The target was the bacterial putative nitrogen fixation protein NifT.

Target sequence: MKVTVRETPKGINIYVPKKDIEAHVIKIEQAGAWGGVFELDNGWVLEFPALEEVPKLPATFEVKVLSK

Starting binder sequence: SKERMRLIFRRRNIEYFRQFEETGDIAGYVSNVKAVARLFSPDLERRIQGAFDKAEREAAPEDIAPIFAWEAVDAFLYWLALQ

Folding the sequences together gives this model.
């Protein structure tokens, strides 16, 4: 599933354009400098690609839906 | 009502984004969203143009459309709150 990510003063926000779903990241089990398991305030749990450097945001990522 | 306007705009944005994914036509996507926005208000159309301009400045080329989709929703919700 492709998601769009941007940073806000309150943290990391996620948008799914195909579904018009927006959610805020509330917990991260981080793998490396970026990525890992992100828990969203809508109950979704997503696996982001682990990266060794923080990516430039805003950007899109291919994620795995672990739970929703 | 504001709820009906919200449903109309968000549904059309999804539809046009899905068409963009099939066609690769970002100019057509932006034009379609602006046309719907103008039915509500010329001011909303101007805000949608501003959302595209911001996406074009901030995103890598491959990310402009999904970022625009998000910025357009933000611009719409801001405009709606002022009504």
């Amino acid at each position: 599933m492709k998601v769009t990510v941007r940073e806000t003063p309150k943290g990391i926000n996620i948008y799914v354009p195909k579904k018009d779903i927006e959610a805020h990241v509330i917990k991260i089990e981080q793998a490396g400098a970026w990525g890992g398991v992100f828990e969203l305030d809508n109950g979704w749990v997503l696996e982001f690609p682990a990266l060794e450097e923080v990516p430039k945001l805003p950007a899109t990522f291919e994620v795995k839906v672990l739970s929703k | 009502s504001k709820e009906r306007m919200r449903l109309i705009f968000r549904r059309r944005n999804i539809e046009y984004f899905r068409q963009f994914e099939e066609t690769g036509d970002i100019a057509g996507y932006v034009s379609n969203v602006k046309a719907v926005a103008r039915l509500f208000s010329p001011d909303l159309e101007r805000r949608i143009q501003g959302a595209f301009d911001k996406a074009e400045r901030e995103a890598a080329p491959e990310d402009i459309a999904p970022i625009f989709a998000w910025e357009a929703v933000d611009a719409f919700l801001y405009w709606l709150a002022l009504q």

All structures and changes in binding described here were predicted, and none was measured.

## Step 1: W70F

The W70F variant scored below the starting design, which remained the baseline. On binder helix 4, Trp70 had lain across target strand residues Thr4 to Arg6 and Asn13 to Tyr15 and hydrogen-bonded to target Glu22. The variant could not be placed reliably, but phenylalanine's smaller ring and lack of an NH donor may explain the decline.

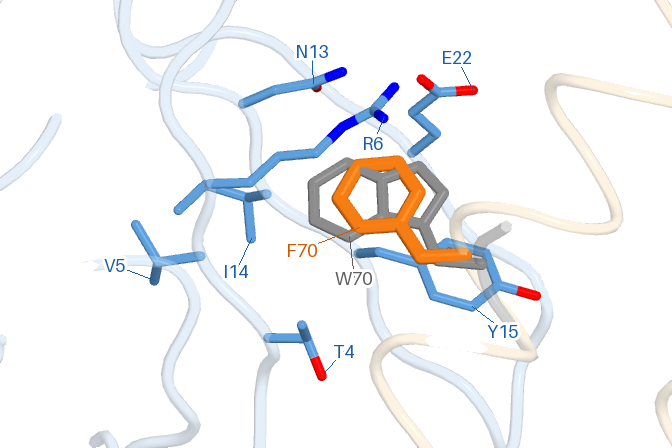
W70F beside target Thr4, Arg6, Tyr15 and Glu22, with the old side chain in gray, the new one in orange and target residues in blue. Here and below, any dashes link polar atoms that lie close in one sampled model; the description keeps to bonds found in a majority of the models.

## Step 2: D63Q+W70D

With D63Q+W70D, the modelled interface deteriorated. Binder Asp63, on helix 4, had touched target Ala59 and hydrogen-bonded to target Thr60. No dependable complex emerged. Aspartate at position 70 would remove the aromatic surface and bring negative charge near target Glu22, although either replacement could have contributed.

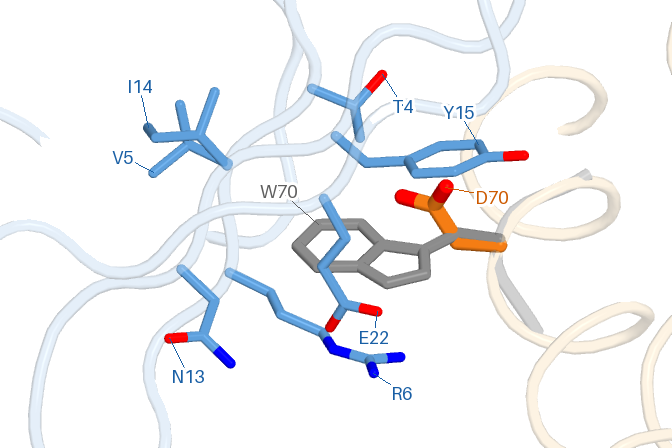
W70D, overlaid on the earlier design's pose, with target Arg6, Tyr15 and Glu22.

## Step 3: I14E+W70I

I14E+W70I scored below the baseline. Ile14, on binder helix 1, had rested against target Asp20, where a glutamate might be repelled. At position 70, isoleucine kept the hydrophobicity of tryptophan without its flat ring or donor. Both explanations are tentative, since the variant's position was uncertain.

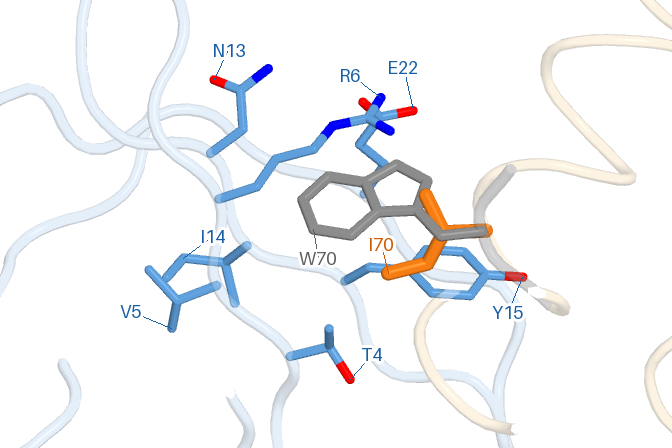
W70I, superimposed on the earlier design's pose, with target Thr4, Asn13 and Tyr15.

## Step 4: E58H+I67T

The modelled interface deteriorated after E58H+I67T. Binder Glu58 (helix 3) and Ile67 (helix 4) had both contacted Pro58 in a target loop, and Ile67 also reached target Thr4. A polar threonine may suit the proline ring poorly, but no reliable arrangement was obtained and the replacements were not separated.

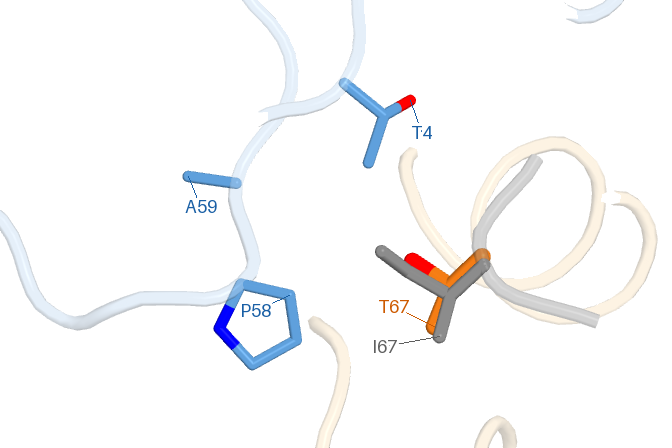
I67T with target Thr4, Pro58 and Ala59.

## Step 5: E21Q+V73I

The pair E21Q+V73I scored below the baseline. Glu21 on binder helix 1 had formed a salt bridge with target Lys18, whereas Val73 on helix 4 only grazed target Tyr15 and Asp20. The new contacts were unresolved. Neutral glutamine cannot form that ion pair, which is one possible cause.

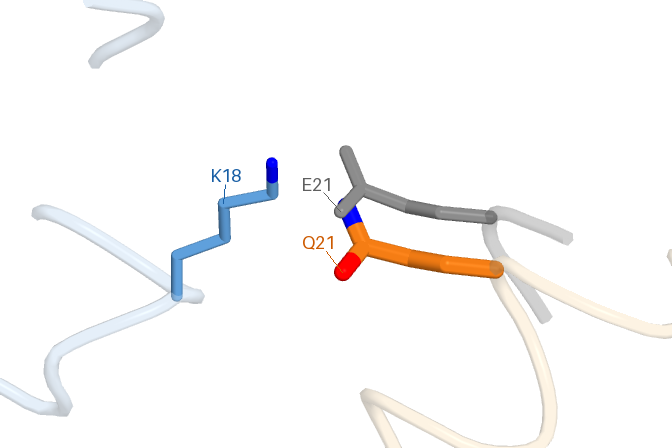
E21Q with target Lys18.

## Step 6: I67V+L77R

I67V+L77R improved the modelled interface greatly and became the baseline. On binder helix 4, Leu77 had made no lasting target contact, whereas Arg77 formed a salt bridge with target Glu22. Val67 kept the contact with target Pro58 but lost Thr4, and binder Arg10 gained a hydrogen bond to the backbone of target Lys19. The new positive charge may have offset repulsion between binder Asp74 and target Glu22, although neither replacement was tested alone.

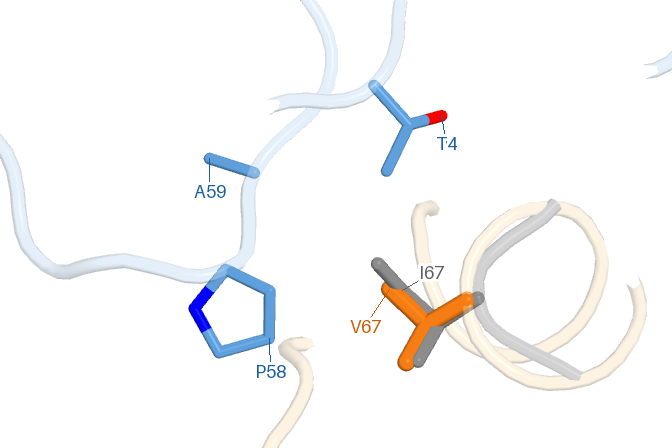
I67V with target Thr4, Pro58 and Ala59.

## Step 7: R10E+R18E

R10E+R18E scored far below the new baseline. On binder helix 1, Arg10 had paired with target Asp20 and bonded to the Lys19 backbone, while Arg18 had bonded to the backbone of target Lys18. The variant had no trustworthy placement. Reversing both charges removed these donors and probably set like charges against each other at target Asp20.

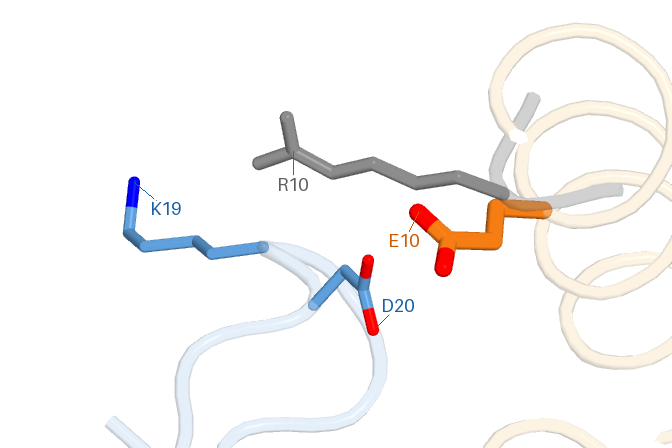
R10E with target Lys19 and Asp20.

## Step 8: F17L+E58R

A large deterioration of the modelled interface followed F17L+E58R. Phe17 on binder helix 1 had covered target Pro17 and Lys18, but leucine reached only Pro17. Binder Arg58 met target Pro58, as glutamate had. Binder Arg10 also lost its backbone hydrogen bond, and binder Ile14 parted from target Lys18 and Lys19, suggesting that the pair loosened helix 1 along this loop.

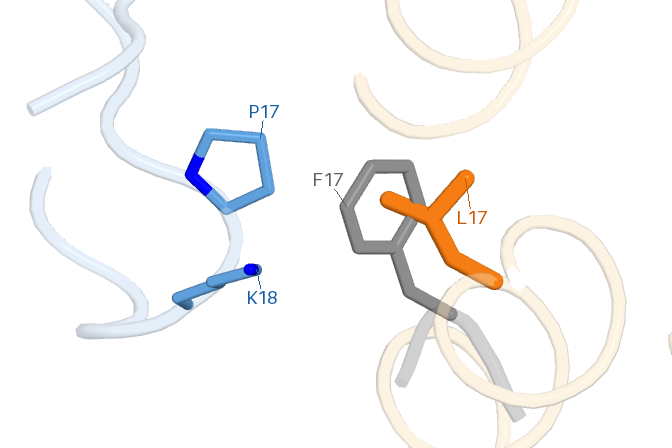
F17L with target Pro17 and Lys18.

## Step 9: D63F+P66L

The D63F+P66L variant scored far below the baseline. Binder Asp63 had hydrogen-bonded to target Thr60, while Pro66, also on helix 4, had only brushed target Thr4, Tyr15, Pro17 and Thr60. The lost polar group or the added bulk could have been responsible, but the complex was too uncertain to show which.

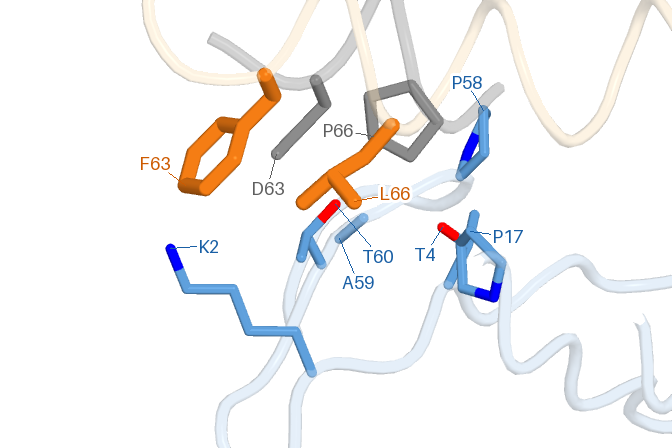
D63F+P66L with target Thr4, Pro17, Ala59 and Thr60.

## Step 10: I14Y+W70D

With I14Y+W70D, the modelled interface deteriorated sharply. Binder Ile14 had lain along target Lys18, Lys19 and Asp20, and binder Trp70 across the target strands. No reliable new contacts could be assigned. As in step 2, exchanging the indole for a small acid was a likely cost, leaving the effect of tyrosine unknown.

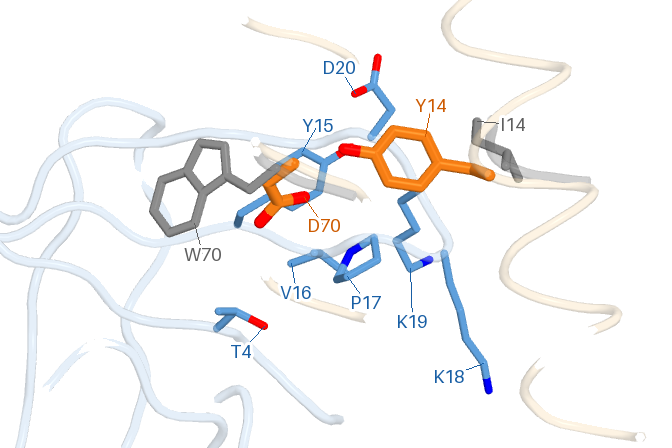
I14Y+W70D, overlaid on the earlier design's pose, with target Thr4 and Tyr15 to Asp20.

## Step 11: A59D

On its own, A59D scored far below the baseline. Binder Ala59 sat in a loop with no persistent target contact, and the variant could not be positioned with confidence, so the contacts do not explain the result. Another acid near binder Glu58 and Asp63 might have disturbed the loop.

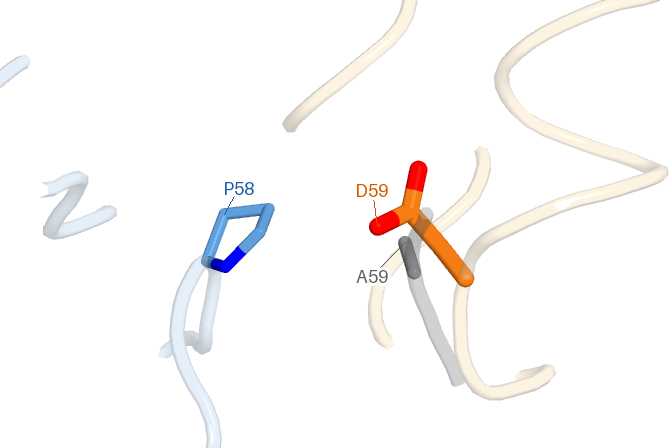
A59D with target Pro58.

## Step 12: R18N+E58I

R18N+E58I scored above the baseline, and both replacements were carried forward. Binder Asn18 only skimmed target Lys18, giving up arginine's backbone hydrogen bond, while Ile58 retained the contact with target Pro58. Binder Arg10 lost its bond to the target Lys19 backbone, and binder Ile14 and Trp70 stopped packing against target Lys18 and Glu22, respectively. These losses do not account for the gain. Removing an acid beside target Pro58 may have helped, but this was not isolated.

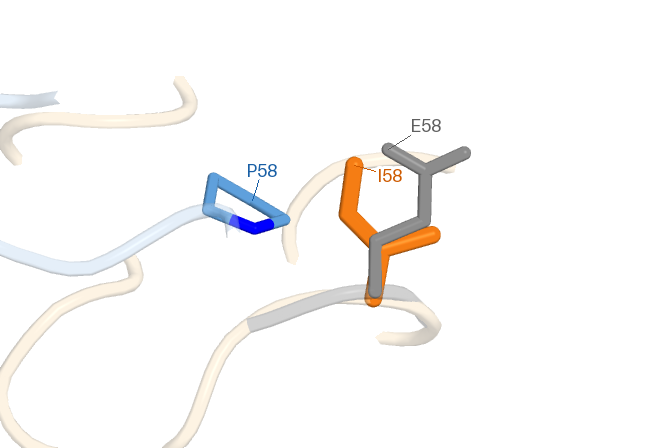
E58I with target Pro58.

## Step 13: I14E+W70Q

The modelled interface deteriorated greatly with I14E+W70Q. Binder Gln70 hydrogen-bonded to target Asn13 but packed only against Arg6 and Tyr15, and the bond to target Glu22 disappeared. Binder residue 14 shifted from target Lys19 and Asp20 to Lys18 and Lys19, as expected of an acid avoiding another. New packing between binder Asn18 and target Lys18 evidently did not compensate.

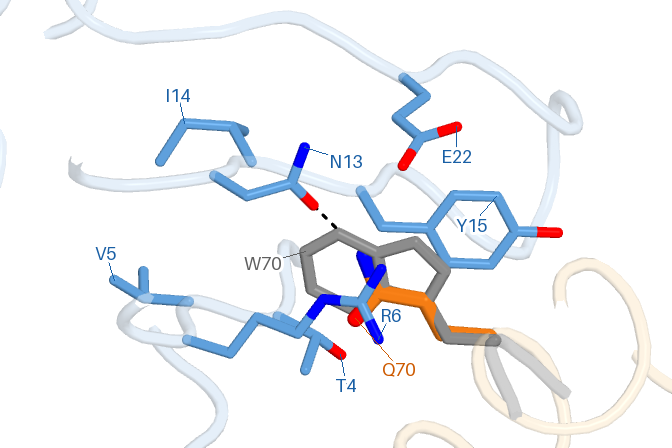
W70Q with target Arg6, Asn13, Tyr15 and Glu22.

## Step 14: I14K+A69L

I14K+A69L scored far below the baseline. Binder Lys14 contacted target Lys18 and bonded to its backbone, but left Lys19 and Asp20. On helix 4, Leu69 pressed against target Tyr15 and Pro17, which alanine had scarcely reached. Binder Pro66 and Trp70 gained packing, while binder Phe17 lost target Lys18. The leucine may have crowded the interface, although the lysine could also have been responsible.

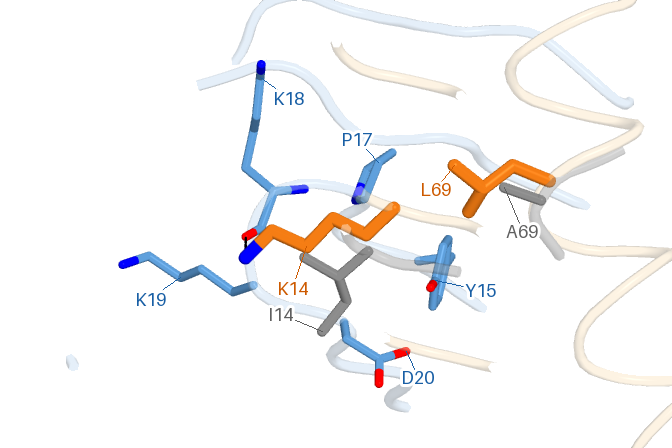
I14K+A69L with target Tyr15 and Pro17 to Asp20.

## Step 15: W70F

Repeated on the current baseline, W70F made the modelled interface deteriorate markedly. Binder Phe70 kept most of the strand contacts and touched target Glu22, but lost the hydrogen bond to it and the contact with target Val5. Binder Ile14 and Ala69 gained packing nearby. This single replacement suggests that tryptophan's size, its NH group or both mattered beyond aromaticity alone.

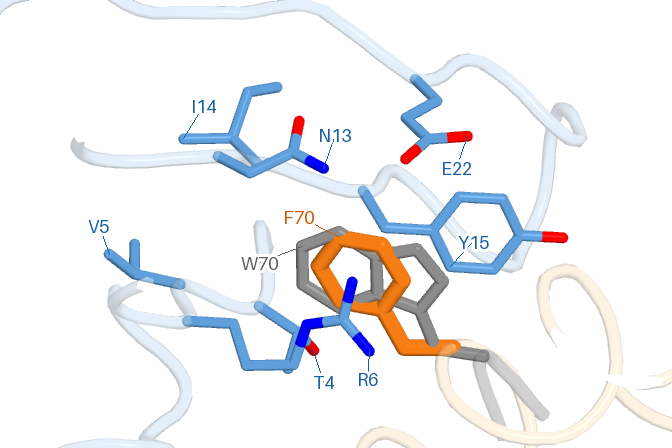
W70F with target Thr4 to Arg6, Asn13 to Tyr15 and Glu22.

## Step 16: I14R

The single replacement I14R scored above the baseline and was retained. Binder Arg14 kept isoleucine's contacts with target Lys19 and Asp20 and extended to Lys18. Binder Asn18 now lay against target Lys18 and hydrogen-bonded to its backbone. A long side chain probably suits this loop, and its charge may complement target Asp20, though Arg14 showed no salt bridge.

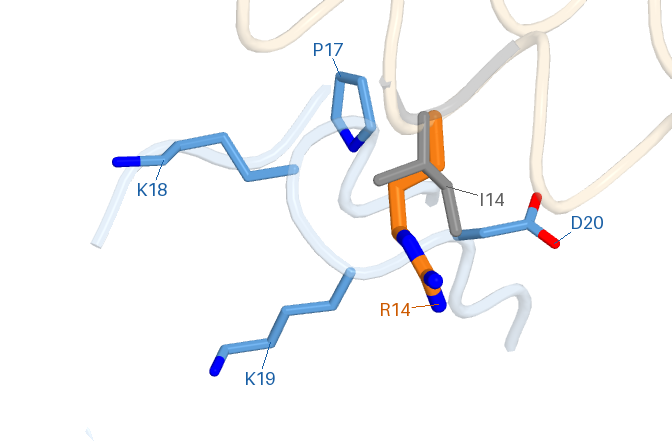
I14R with target Pro17, Lys18, Lys19 and Asp20.

## Step 17: P66Y+W70F

P66Y+W70F scored below the updated baseline. Binder Tyr66 lay against target Lys2, Pro17 and Thr60, whereas proline had made only glancing contacts, and Phe70 lost target Val5 and Glu22. Binder Asn18 and Asp63 lost their hydrogen bonds to the target, while Arg14 gained one and Ala69 gained packing. The added contacts apparently did not outweigh the losses.

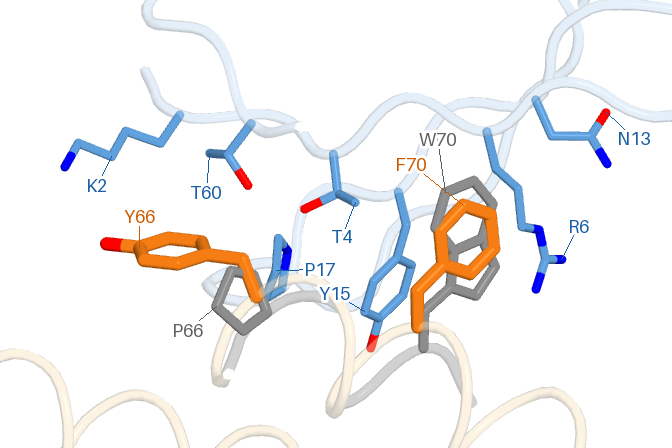
P66Y+W70F with target Lys2, Arg6, Tyr15, Pro17 and Thr60.

## Step 18: I58K

I58K left the modelled interface about level with the baseline, so isoleucine was kept. Binder Lys58 rested on target Pro58 as isoleucine had, although the salt bridge between binder Glu71 and target Arg6 was lost. Lysine's methylene groups may provide a comparable surface for the proline ring.

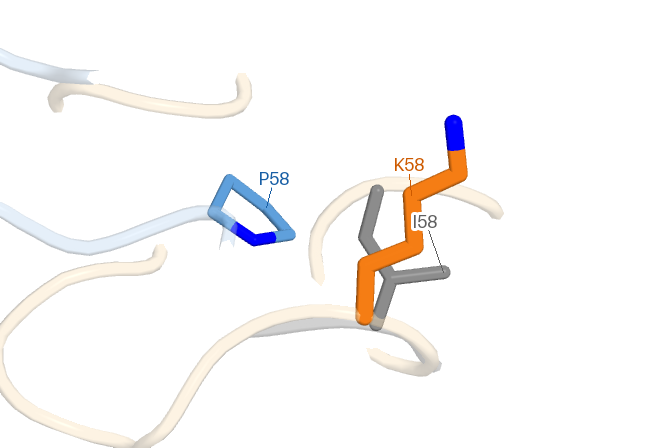
I58K with target Pro58.

## Step 19: I58W+W70I

After I58W+W70I, the modelled interface deteriorated. Binder Trp58 reached target Arg6 as well as Pro58, but Ile70 touched only target Arg6, Tyr15 and Glu22 and made no hydrogen bond. Binder Pro66 gained target Thr4, and binder Asn18 lost its packing against target Lys18. A tryptophan on helix 3 apparently could not substitute for one across the strands.

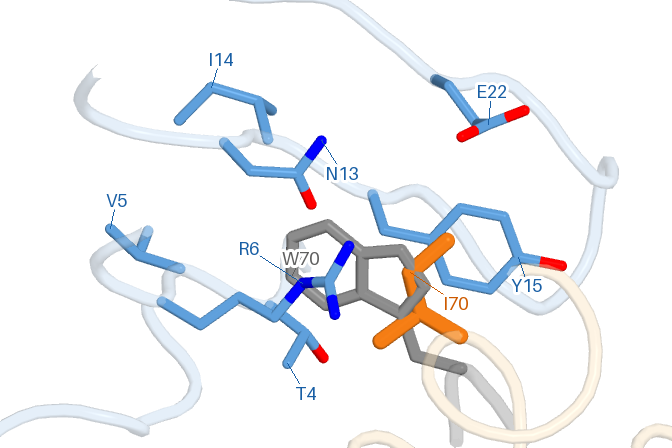
W70I with target Thr4, Arg6, Tyr15 and Glu22.

## Final design

The best design in the series was that of step 16, I14R+R18N+E58I+I67V+L77R. It scored far above the starting design, and its interface was predicted with confidence.

Final binder sequence: SKERMRLIFRRRNREYFNQFEETGDIAGYVSNVKAVARLFSPDLERRIQGAFDKAERIAAPEDIAPVFAWEAVDAFRYWLALQ

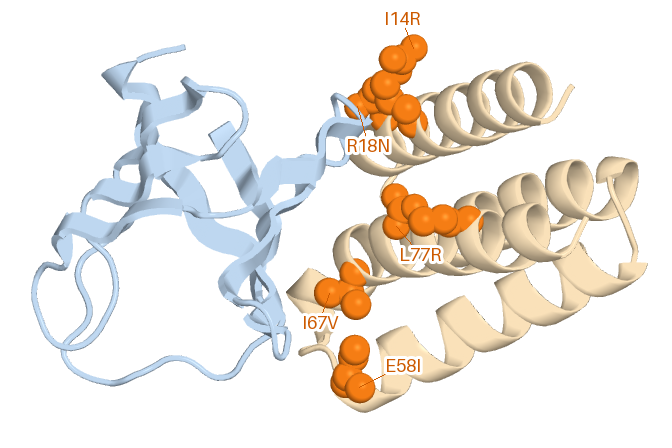
The whole final complex, with the target in pale blue, the binder in pale orange and side chains that differ from the start as orange spheres.

## What the predictions favored

On the target strands, the predictions favored tryptophan at binder position 70, combining a broad ring with a hydrogen bond to target Glu22. Every variant lacking it scored lower, although only phenylalanine was tested alone. Complementary charges surrounded it: binder Glu71 and Asp74 paired with target Arg6, binder Arg77 with target Glu22, and binder Arg10 with target Asp20 and Glu22.

Along target Pro17 to Asp20, the preferred binder offered arginine at 14, phenylalanine at 17, asparagine at 18 and glutamate at 21. Of these, only Arg14 was supported by a single replacement. Target Pro58 was met by binder Val67 and by isoleucine or lysine at 58, while binder Asp63 hydrogen-bonded to target Thr60.

The predictions disfavored a smaller residue at binder position 70 and aspartate at 59. With the caution due to paired replacements, they also disfavored acids at 10, 14 and 18 and added bulk at 63, 66 and 69. Extra packing was not enough where established hydrogen bonds or loop contacts were given up.